# Loop swaps in an antibody Fv against a cyanovirin-N domain protein

The target was a cyanovirin-N domain-containing protein, or possibly one domain of it, from the Colletotrichum destructivum species complex.

Target sequence: MKFFALTPLLLSIGGAAANARYCLCAADGNGEDQATRRVCNRYIEGVLKMNDGGSVHLGKTSDGLDHDLCVGDTDDAFIWEDFGRQCQEIGKVASLNCWRDDD

Starting Fv: VH: EVQLVESGGGLIQPGGSLRLSCAASGLTVSSNFMHWVRQAPGKGLEWVSVLQSPSLIYYADSVKGRFTISRNNSKNTLYLQMNSLRAEDTAIYYCARQKRFYLDSWGQGTLVTVSS VL: DIQMTQSPSSVSASVGDRVTITCRASQGINKNLAWYQQKPGKAPQLLIYAASNLQSGVPPRFSGSGSGTDFTLTITSLQPEDFASYYCQQPGSWGRFTFGGGTKVEIK

The predicted pose of the binder on its target:
Amino acid sequence: MKFFALTPLLLSIGGAAANARYCLCAADGNGEDQATRRVCNRYIEGVLKMNDGGSVHLGKTSDGLDHDLCVGDTDDAFIWEDFGRQCQEIGKVASLNCWRDDD
Amino acid sequence: EVQLVESGGGLIQPGGSLRLSCAASGLTVSSNFMHWVRQAPGKGLEWVSVLQSPSLIYYADSVKGRFTISRNNSKNTLYLQMNSLRAEDTAIYYCARQKRFYLDSWGQGTLVTVSS
Amino acid sequence: DIQMTQSPSSVSASVGDRVTITCRASQGINKNLAWYQQKPGKAPQLLIYAASNLQSGVPPRFSGSGSGTDFTLTITSLQPEDFASYYCQQPGSWGRFTFGGGTKVEIK
């Protein structure tokens, strides 16, 4: 059974949760690499479902901070709120940072 | 090509309310972390609020309970509802887009003056 | 809460001078610091990110350095268009950003 419904509906409403290709867990303005890795591994292992149905891998930021970064295939890979909730529950980290490839 | 245009500033008495708007083009407000930053005349920059998503909203302590950040996605517009205004809220208010950890796009600002 | 202490609050300088501005964080922030330039009557513009990376279009006379708690912005040969205010910023906890108090660079 293919399940389009939530992600296409969210995109088509225009008021839906924001999506991103890149996400990390953050605290005190810094990346929290262990939390990011833990959350990202749940997507990699298939415990959490990618919003775009695509692949996911662990990478690094390219801005000289060299933080662990969870990377999807498209700007629709992650729902920000879902990633942020995982940072809080699994990583015990209260904030996130997510962004799109086209920015 | 990114443009952020603030409006809705003006002169208001203490205790009054104003709603600021930030109309965006070249970016989608709902796909970006959006901030308000203010600057009192002759003073430095003071962060006010961020809207990351409808459930991920943060405020400076000085405005908590009085200011509400929101957006209208169909109009691609960010808002700041300011209630119970005080003289110390007098400032130019900027909207800004966060990229990664920094504010890479800013509007021109709109002046709010709170005085009798 | 991380506080940013920026100094000096102002500096008078001539065209061609070297200007150094410092910013100190109350706690370690790695290299997670930005510098903004604000010309009179204009909005701020991002100048340097991640302590030392120049934003696109920024002249090479600007440089940033530092890690941890102590950060420096240097202008190696001041030009007329560099008379402006400069702010450091870090992306604090819970989505809140913190700015330094600013440094006004004025013509001598």

The target site combined strand residues L24, H67 and S95 to W99, helical W80 and E81, and loops bearing the acidic D28, D63, D102 and D103. Numbering is sequential along each chain and follows no antibody scheme.

All structures, and all verdicts on whether binding rose, fell or held, were computed rather than measured. The starting Fv, the first parent sequence, could not be placed reliably on the target.

## Heavy R100V/F101H

Predicted binding moved downward with heavy R100V/F101H. The swaps removed a positive charge from CDR-H3 and made the neighbouring ring smaller and more polar. Neither parent nor variant had a dependable binding mode, so no contact could be blamed.

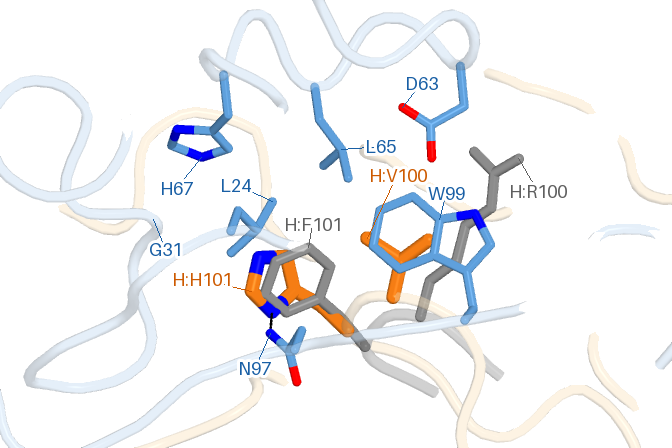
Heavy R100V/F101H with target L24, D63, L65 and W99, showing old side chains in gray, new ones in orange and target residues in blue. Throughout, dashed lines are the polar contacts of just the one model drawn; the description keeps to bonds found in a majority of the models.

## Heavy S55R/light I29V

Against the parent sequence, heavy S55R/light I29V lowered computed affinity. A long cation replaced a small hydroxyl side chain in CDR-H2, while CDR-L1 lost a methylene group. The complex stayed undefined, and the two effects could not be separated.

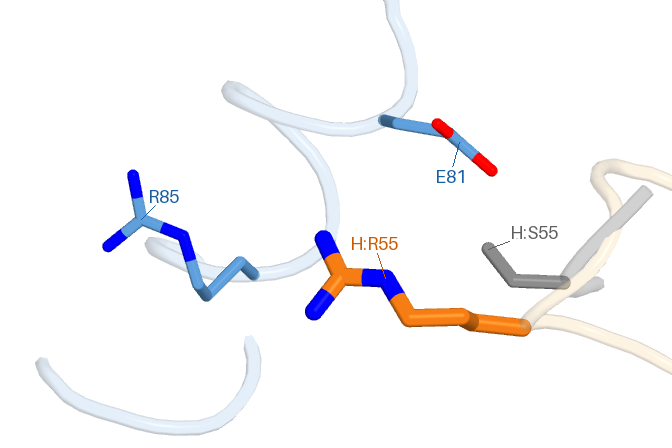
Heavy S55R with target E81 and R85.

## Heavy S55P/light N30G/light G92D

With heavy S55P/light N30G/light G92D present, the modelled hold on the target loosened. Each swap altered backbone freedom: proline restricted CDR-H2, CDR-L1 gained a glycine, and CDR-L3 traded one for an acid. There were no trustworthy contacts to show which mattered.

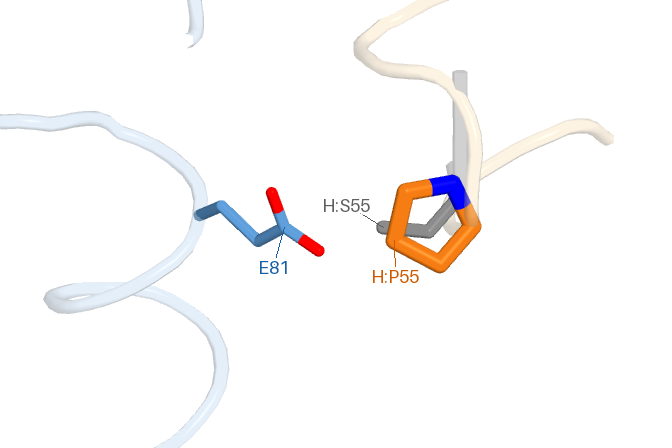
Heavy S55P with target E81.

## Heavy F101S/Y102L

Predicted binding deteriorated after heavy F101S/Y102L. CDR-H3 lost two adjacent aromatic rings, which may have cost it surface to bury, although the Fv's position remained uncertain.

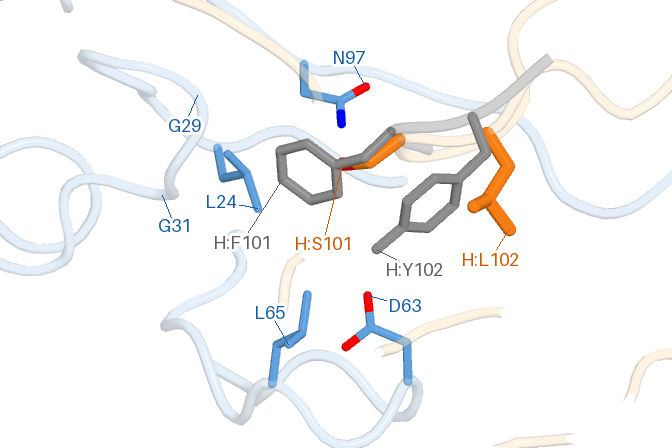
Heavy F101S/Y102L with target L24, D63, L65 and N97.

## Heavy R97K/light Q90H

Computed affinity after heavy R97K/light Q90H was essentially unchanged. Lysine kept the positive charge at the base of CDR-H3, and histidine kept a polar side chain in CDR-L3. No clear interface emerged, and the swaps were not carried forward.

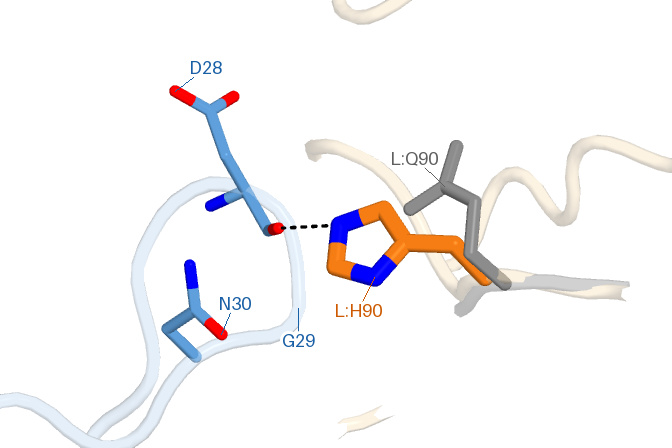
Light Q90H with target D28, G29 and N30.

## Light N30S

When the Fv took on light N30S, its expected engagement was preserved. One small hydrogen-bonding residue replaced another in CDR-L1, suggesting that the amide was dispensable at this stage. Docking was still ambiguous, and the parent sequence stayed.

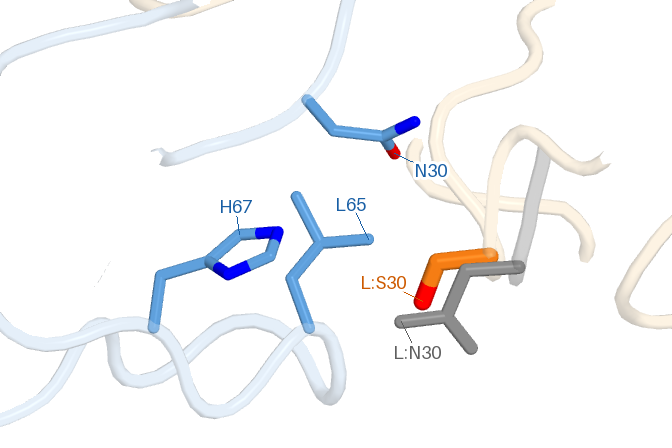
Light N30S with target N30, L65 and H67.

## Heavy R97N

Heavy R97N sent predicted binding downward. No contacts could be assigned, but the comparison with lysine was informative. A cation had been tolerated here, alongside another swap, whereas a short neutral amide was not, so charge or reach probably mattered.

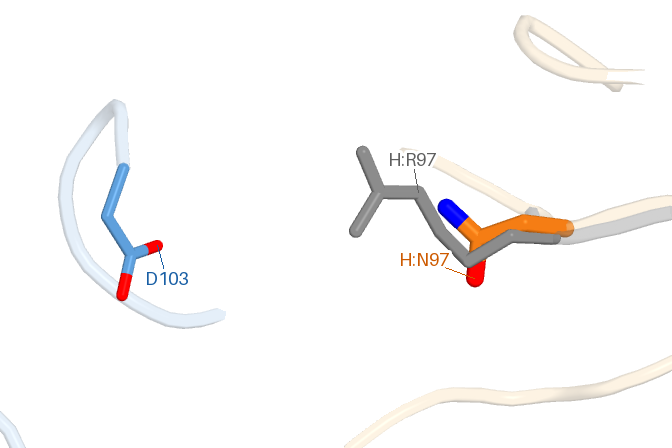
Heavy R97N with target D103.

## Heavy Q98I/F101T

Relative to the parent, heavy Q98I/F101T lowered modelled affinity. Two beta-branched residues entered CDR-H3, with no settled complex to interpret. This was the third losing variant to lack heavy F101, though each carried a second swap.

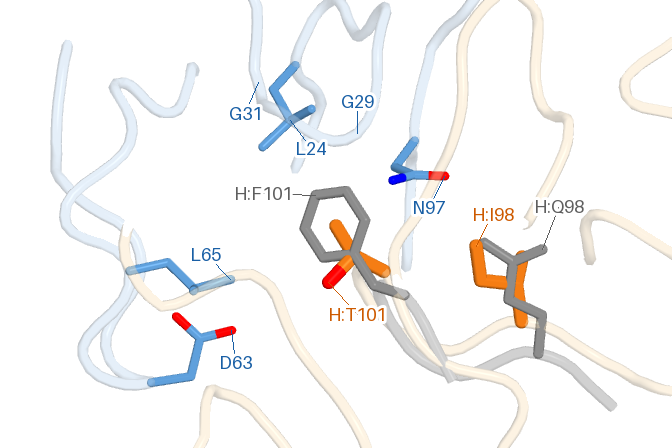
Heavy Q98I/F101T with target L24, G29, L65 and N97.

## Heavy F101Y/Y102W

Once heavy F101Y/Y102W was in place, the predicted grip weakened. Both CDR-H3 positions stayed aromatic but grew, one by a hydroxyl and the other to an indole. Aromatic character alone was apparently insufficient, although the structure was too uncertain to show crowding.

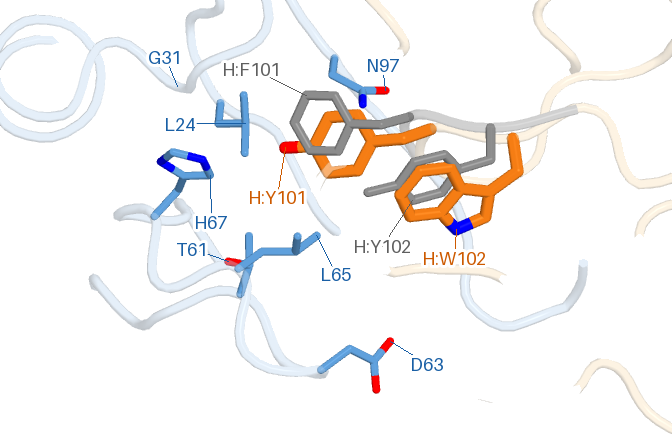
Heavy F101Y/Y102W with target L24, D63, L65 and H67.

## Heavy S55I

Computed binding worsened after heavy S55I. Isoleucine replaced the CDR-H2 hydroxyl with branched hydrocarbon, and unlike the arginine and proline swaps it came alone. Without a credible interface, either added bulk or lost polarity could have been responsible.

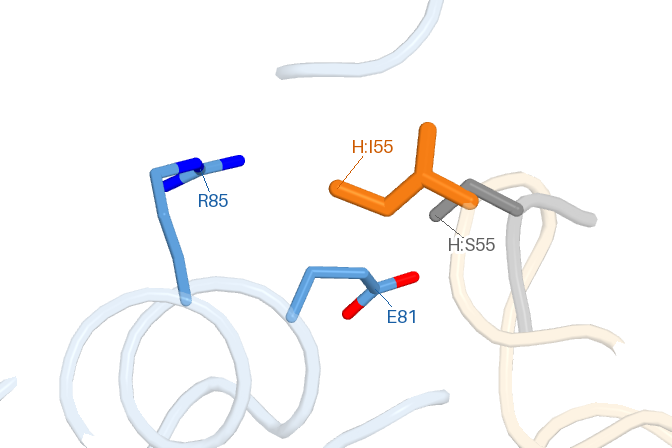
Heavy S55I with target E81 and R85.

## Heavy N32E/heavy L56P/light S93G

Predicted affinity was reduced after heavy N32E/heavy L56P/light S93G. CDR-H1 gained an acid, perhaps unwelcome against an acidic site, while proline constrained CDR-H2 and glycine freed CDR-L3. The Fv's orientation remained unresolved, leaving the cause open.

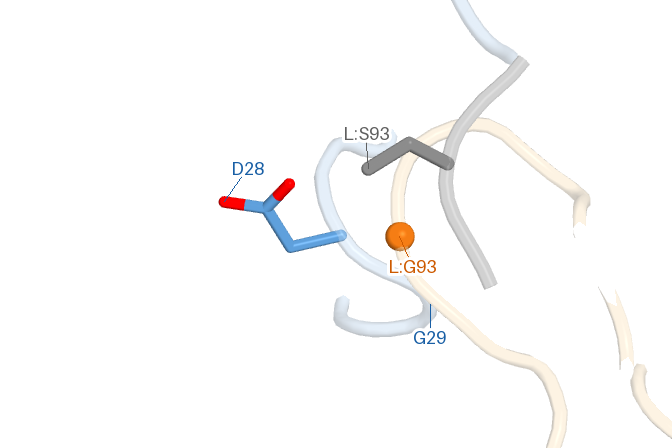
Light S93G with target D28 and G29.

## Heavy S55A

With heavy S55A, engagement was predicted to be about the same. Contacts were again unreadable, but losing the hydroxyl had cost little. Set beside isoleucine, arginine and proline, this suggested a preference for a small residue with an ordinary backbone. The parent kept serine.

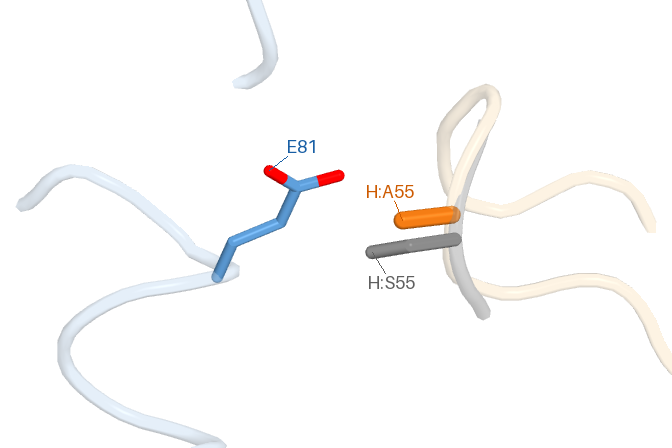
Heavy S55A with target E81.

## Heavy N32T/F33Q/R97L

For heavy N32T/F33Q/R97L, the computed direction of binding was downward. CDR-H1 lost an aromatic ring and CDR-H3 a cation. The result agreed with heavy R97N, but three swaps and an ill-defined complex allowed no firm attribution.

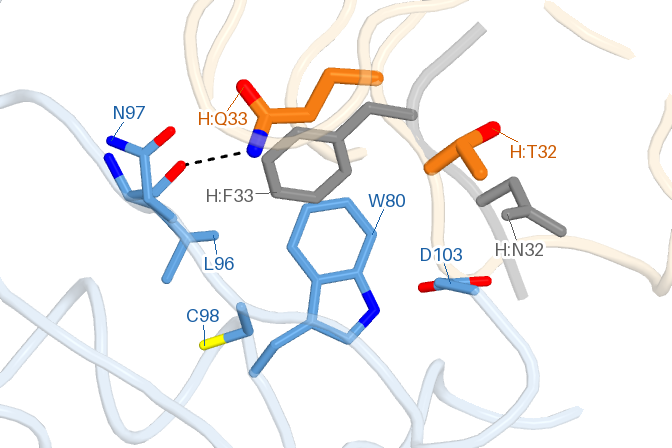
Heavy N32T/F33Q with target W80, L96, C98 and D103.

## Light G92A

Against the parent, still the starting sequence, light G92A raised predicted affinity. The Fv now had an interpretable position, with the new CDR-L3 alanine only grazing target D28 and G29.

So slight a contact hardly explained the gain. Alanine permits fewer backbone conformations than glycine, so it may have steadied the loop in a useful shape. This variant became the parent sequence.

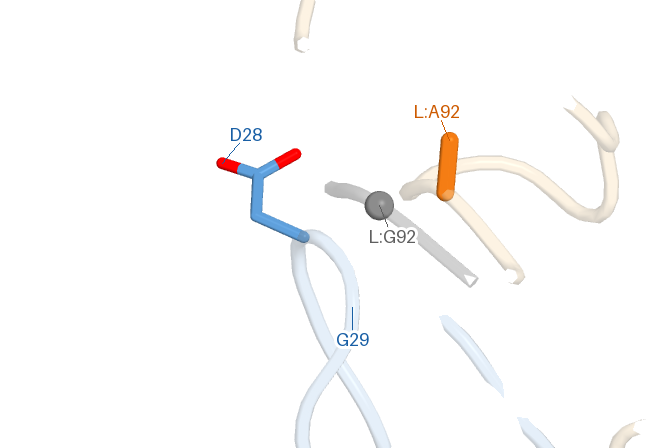
Light G92A with target D28 and G29.

## Heavy S31Y/R100K

With heavy S31Y/R100K present, the modelled hold tightened greatly. In CDR-H1, heavy S31 had merely brushed target A18, W80 and R100. The tyrosine lay against target R100, D102 and D103, its broad ring offering the target's C-terminal tail a surface that serine could not.

In CDR-H3, heavy R100 had made a backbone hydrogen bond to target N97 and rested on target W99. Lysine kept both interactions and added a salt bridge to target D63. Its flexible methylene chain and charged tip suited a spot flanked by a tryptophan and an acid. Elsewhere, heavy L56 came to rest against target E81.

Both swaps added contacts, so neither could claim the gain alone. Both were carried forward.

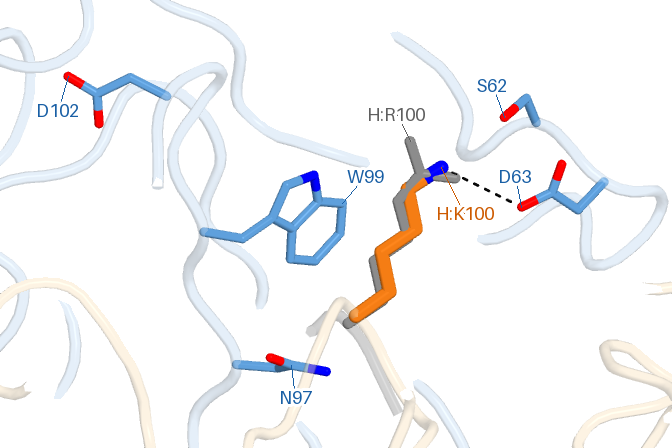
Heavy R100K with target D63, N97 and W99.

## Heavy I57T/light N30G/light S93A

Predicted binding improved after heavy I57T/light N30G/light S93A. Heavy position 57, in CDR-H2, made no persistent target contact before or after. Light N30 had hydrogen-bonded to the backbone of target L65, and the glycine gave that up, only skimming target N30. In CDR-L3, light S93 had hydrogen-bonded to target D28, whereas alanine bonded to it through the backbone and also packed against it.

A closer fit at target D28 may have outweighed the lost bond, but no swap was isolated, and light N30G had also appeared in a losing variant. All three entered the parent sequence.

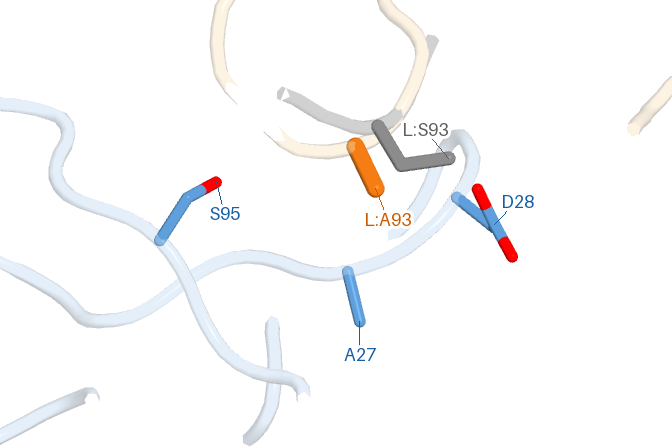
Light S93A with target A27, D28 and S95.

## Heavy L27F/K100I

Computed affinity was sharply reduced after heavy L27F/K100I. In the parent, heavy L27 of CDR-H1 had leaned on target D103, while heavy K100 engaged target D63, N97 and W99. The variant could no longer be placed with any assurance.

Isoleucine could not form the salt bridge, and valine, also branched and uncharged, had featured in an earlier loss at this position. That suggested a need for a long cation, although the larger ring at heavy position 27 may also have interfered. The parent was retained.

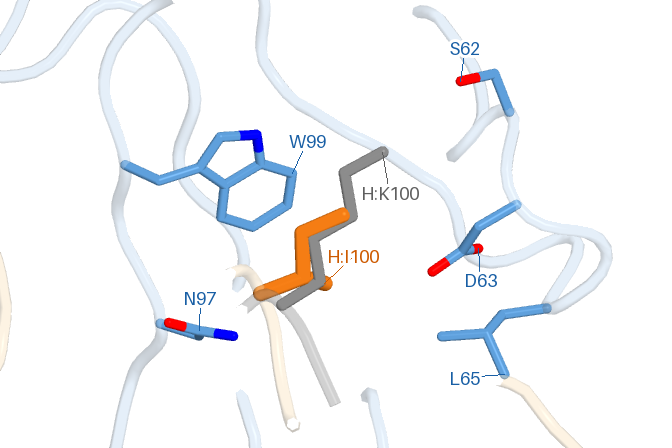
Heavy K100I with target D63, L65, N97 and W99.

## Heavy Y102R/light I29N

When the Fv took on heavy Y102R/light I29N, its expected engagement was impaired. Locally, both swaps looked productive. Heavy Y102 of CDR-H3 had no lasting target contact, whereas arginine formed a salt bridge with target D63. Light I29 of CDR-L1 had sat against target G29, and asparagine instead met target N30, adding a backbone hydrogen bond. Heavy K99 also gained a salt bridge to target D102, and light N32 and P91 gained packing against target L65 and G29, respectively.

CDR-H1, however, lost ground on the target's tail. Heavy T28 gave up its main-chain hydrogen bond to target D103, and heavy Y31 came away from target D102 and D103. Those losses may have outweighed the new ion pairs, which often yield little once the cost of shedding water is paid. The swaps were not kept.

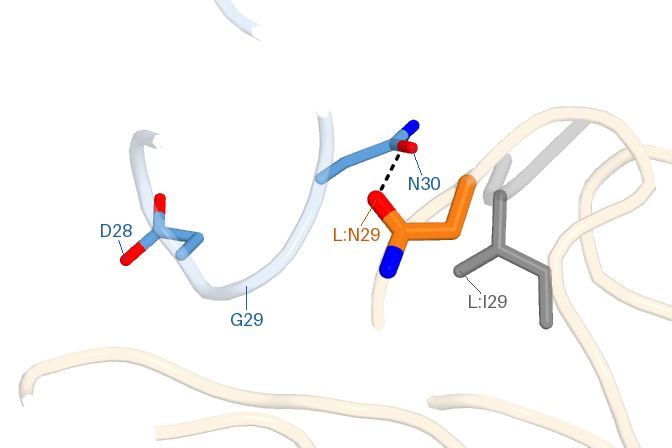
Light I29N with target D28, G29 and N30.

## The resulting Fv and what the target favored

The best design carried heavy S31Y/I57T/R100K and light N30G/G92A/S93A. It was predicted to bind far better than the start, through a confidently modelled interface.

Final Fv: VH: EVQLVESGGGLIQPGGSLRLSCAASGLTVSYNFMHWVRQAPGKGLEWVSVLQSPSLTYYADSVKGRFTISRNNSKNTLYLQMNSLRAEDTAIYYCARQKKFYLDSWGQGTLVTVSS VL: DIQMTQSPSSVSASVGDRVTITCRASQGIGKNLAWYQQKPGKAPQLLIYAASNLQSGVPPRFSGSGSGTDFTLTITSLQPEDFASYYCQQPAAWGRFTFGGGTKVEIK

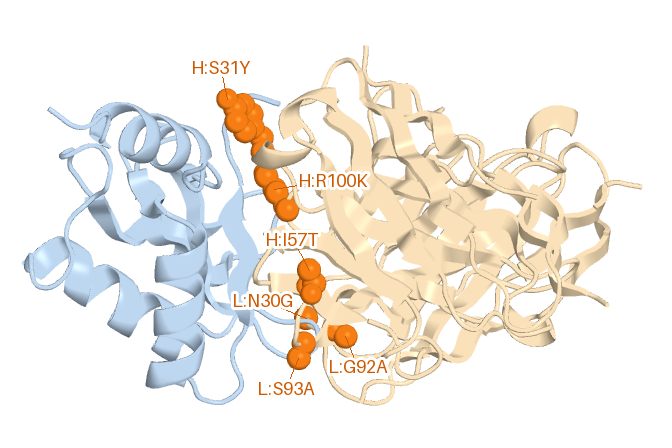
The whole final complex, with the target in pale blue, the Fv in pale orange and side chains that differ from the start as orange spheres.

The predictions favored long cations at particular CDR-H3 positions. Heavy R97 and K99 paired with target D103, and heavy K100 reached target D63 while lying on target W99. They also favored a CDR-H1 that held the target's tail through heavy L27, the backbone of heavy T28 and the ring of heavy Y31.

Phenylalanines covered the hydrophobic patches, heavy F33 on target W80, L96 and C98, and heavy F101 on target L24 and L65. Target E81 took hydrogen bonds from heavy S53 and S55, with heavy L56 alongside. At heavy position 55, small size seemed more important than the hydroxyl, at least in the starting background.

On the light chain, the models favored a close fit to the target loop from D28 to N30, with alanines at light positions 92 and 93, backbone bonds from light P91 and A93, and a hydrogen-bonding amide at light N32. Light Y49, A50 and N53 met target D63 and L65.

The predictions argued against bulk at heavy position 55 and a neutral residue at heavy position 97. Less directly, since the swaps came in pairs, they disfavored branched hydrocarbon at heavy position 100 and replacing heavy F101. Acidic as this site was, they did not reward extra salt bridges when CDR-H1 lost contacts with the tail.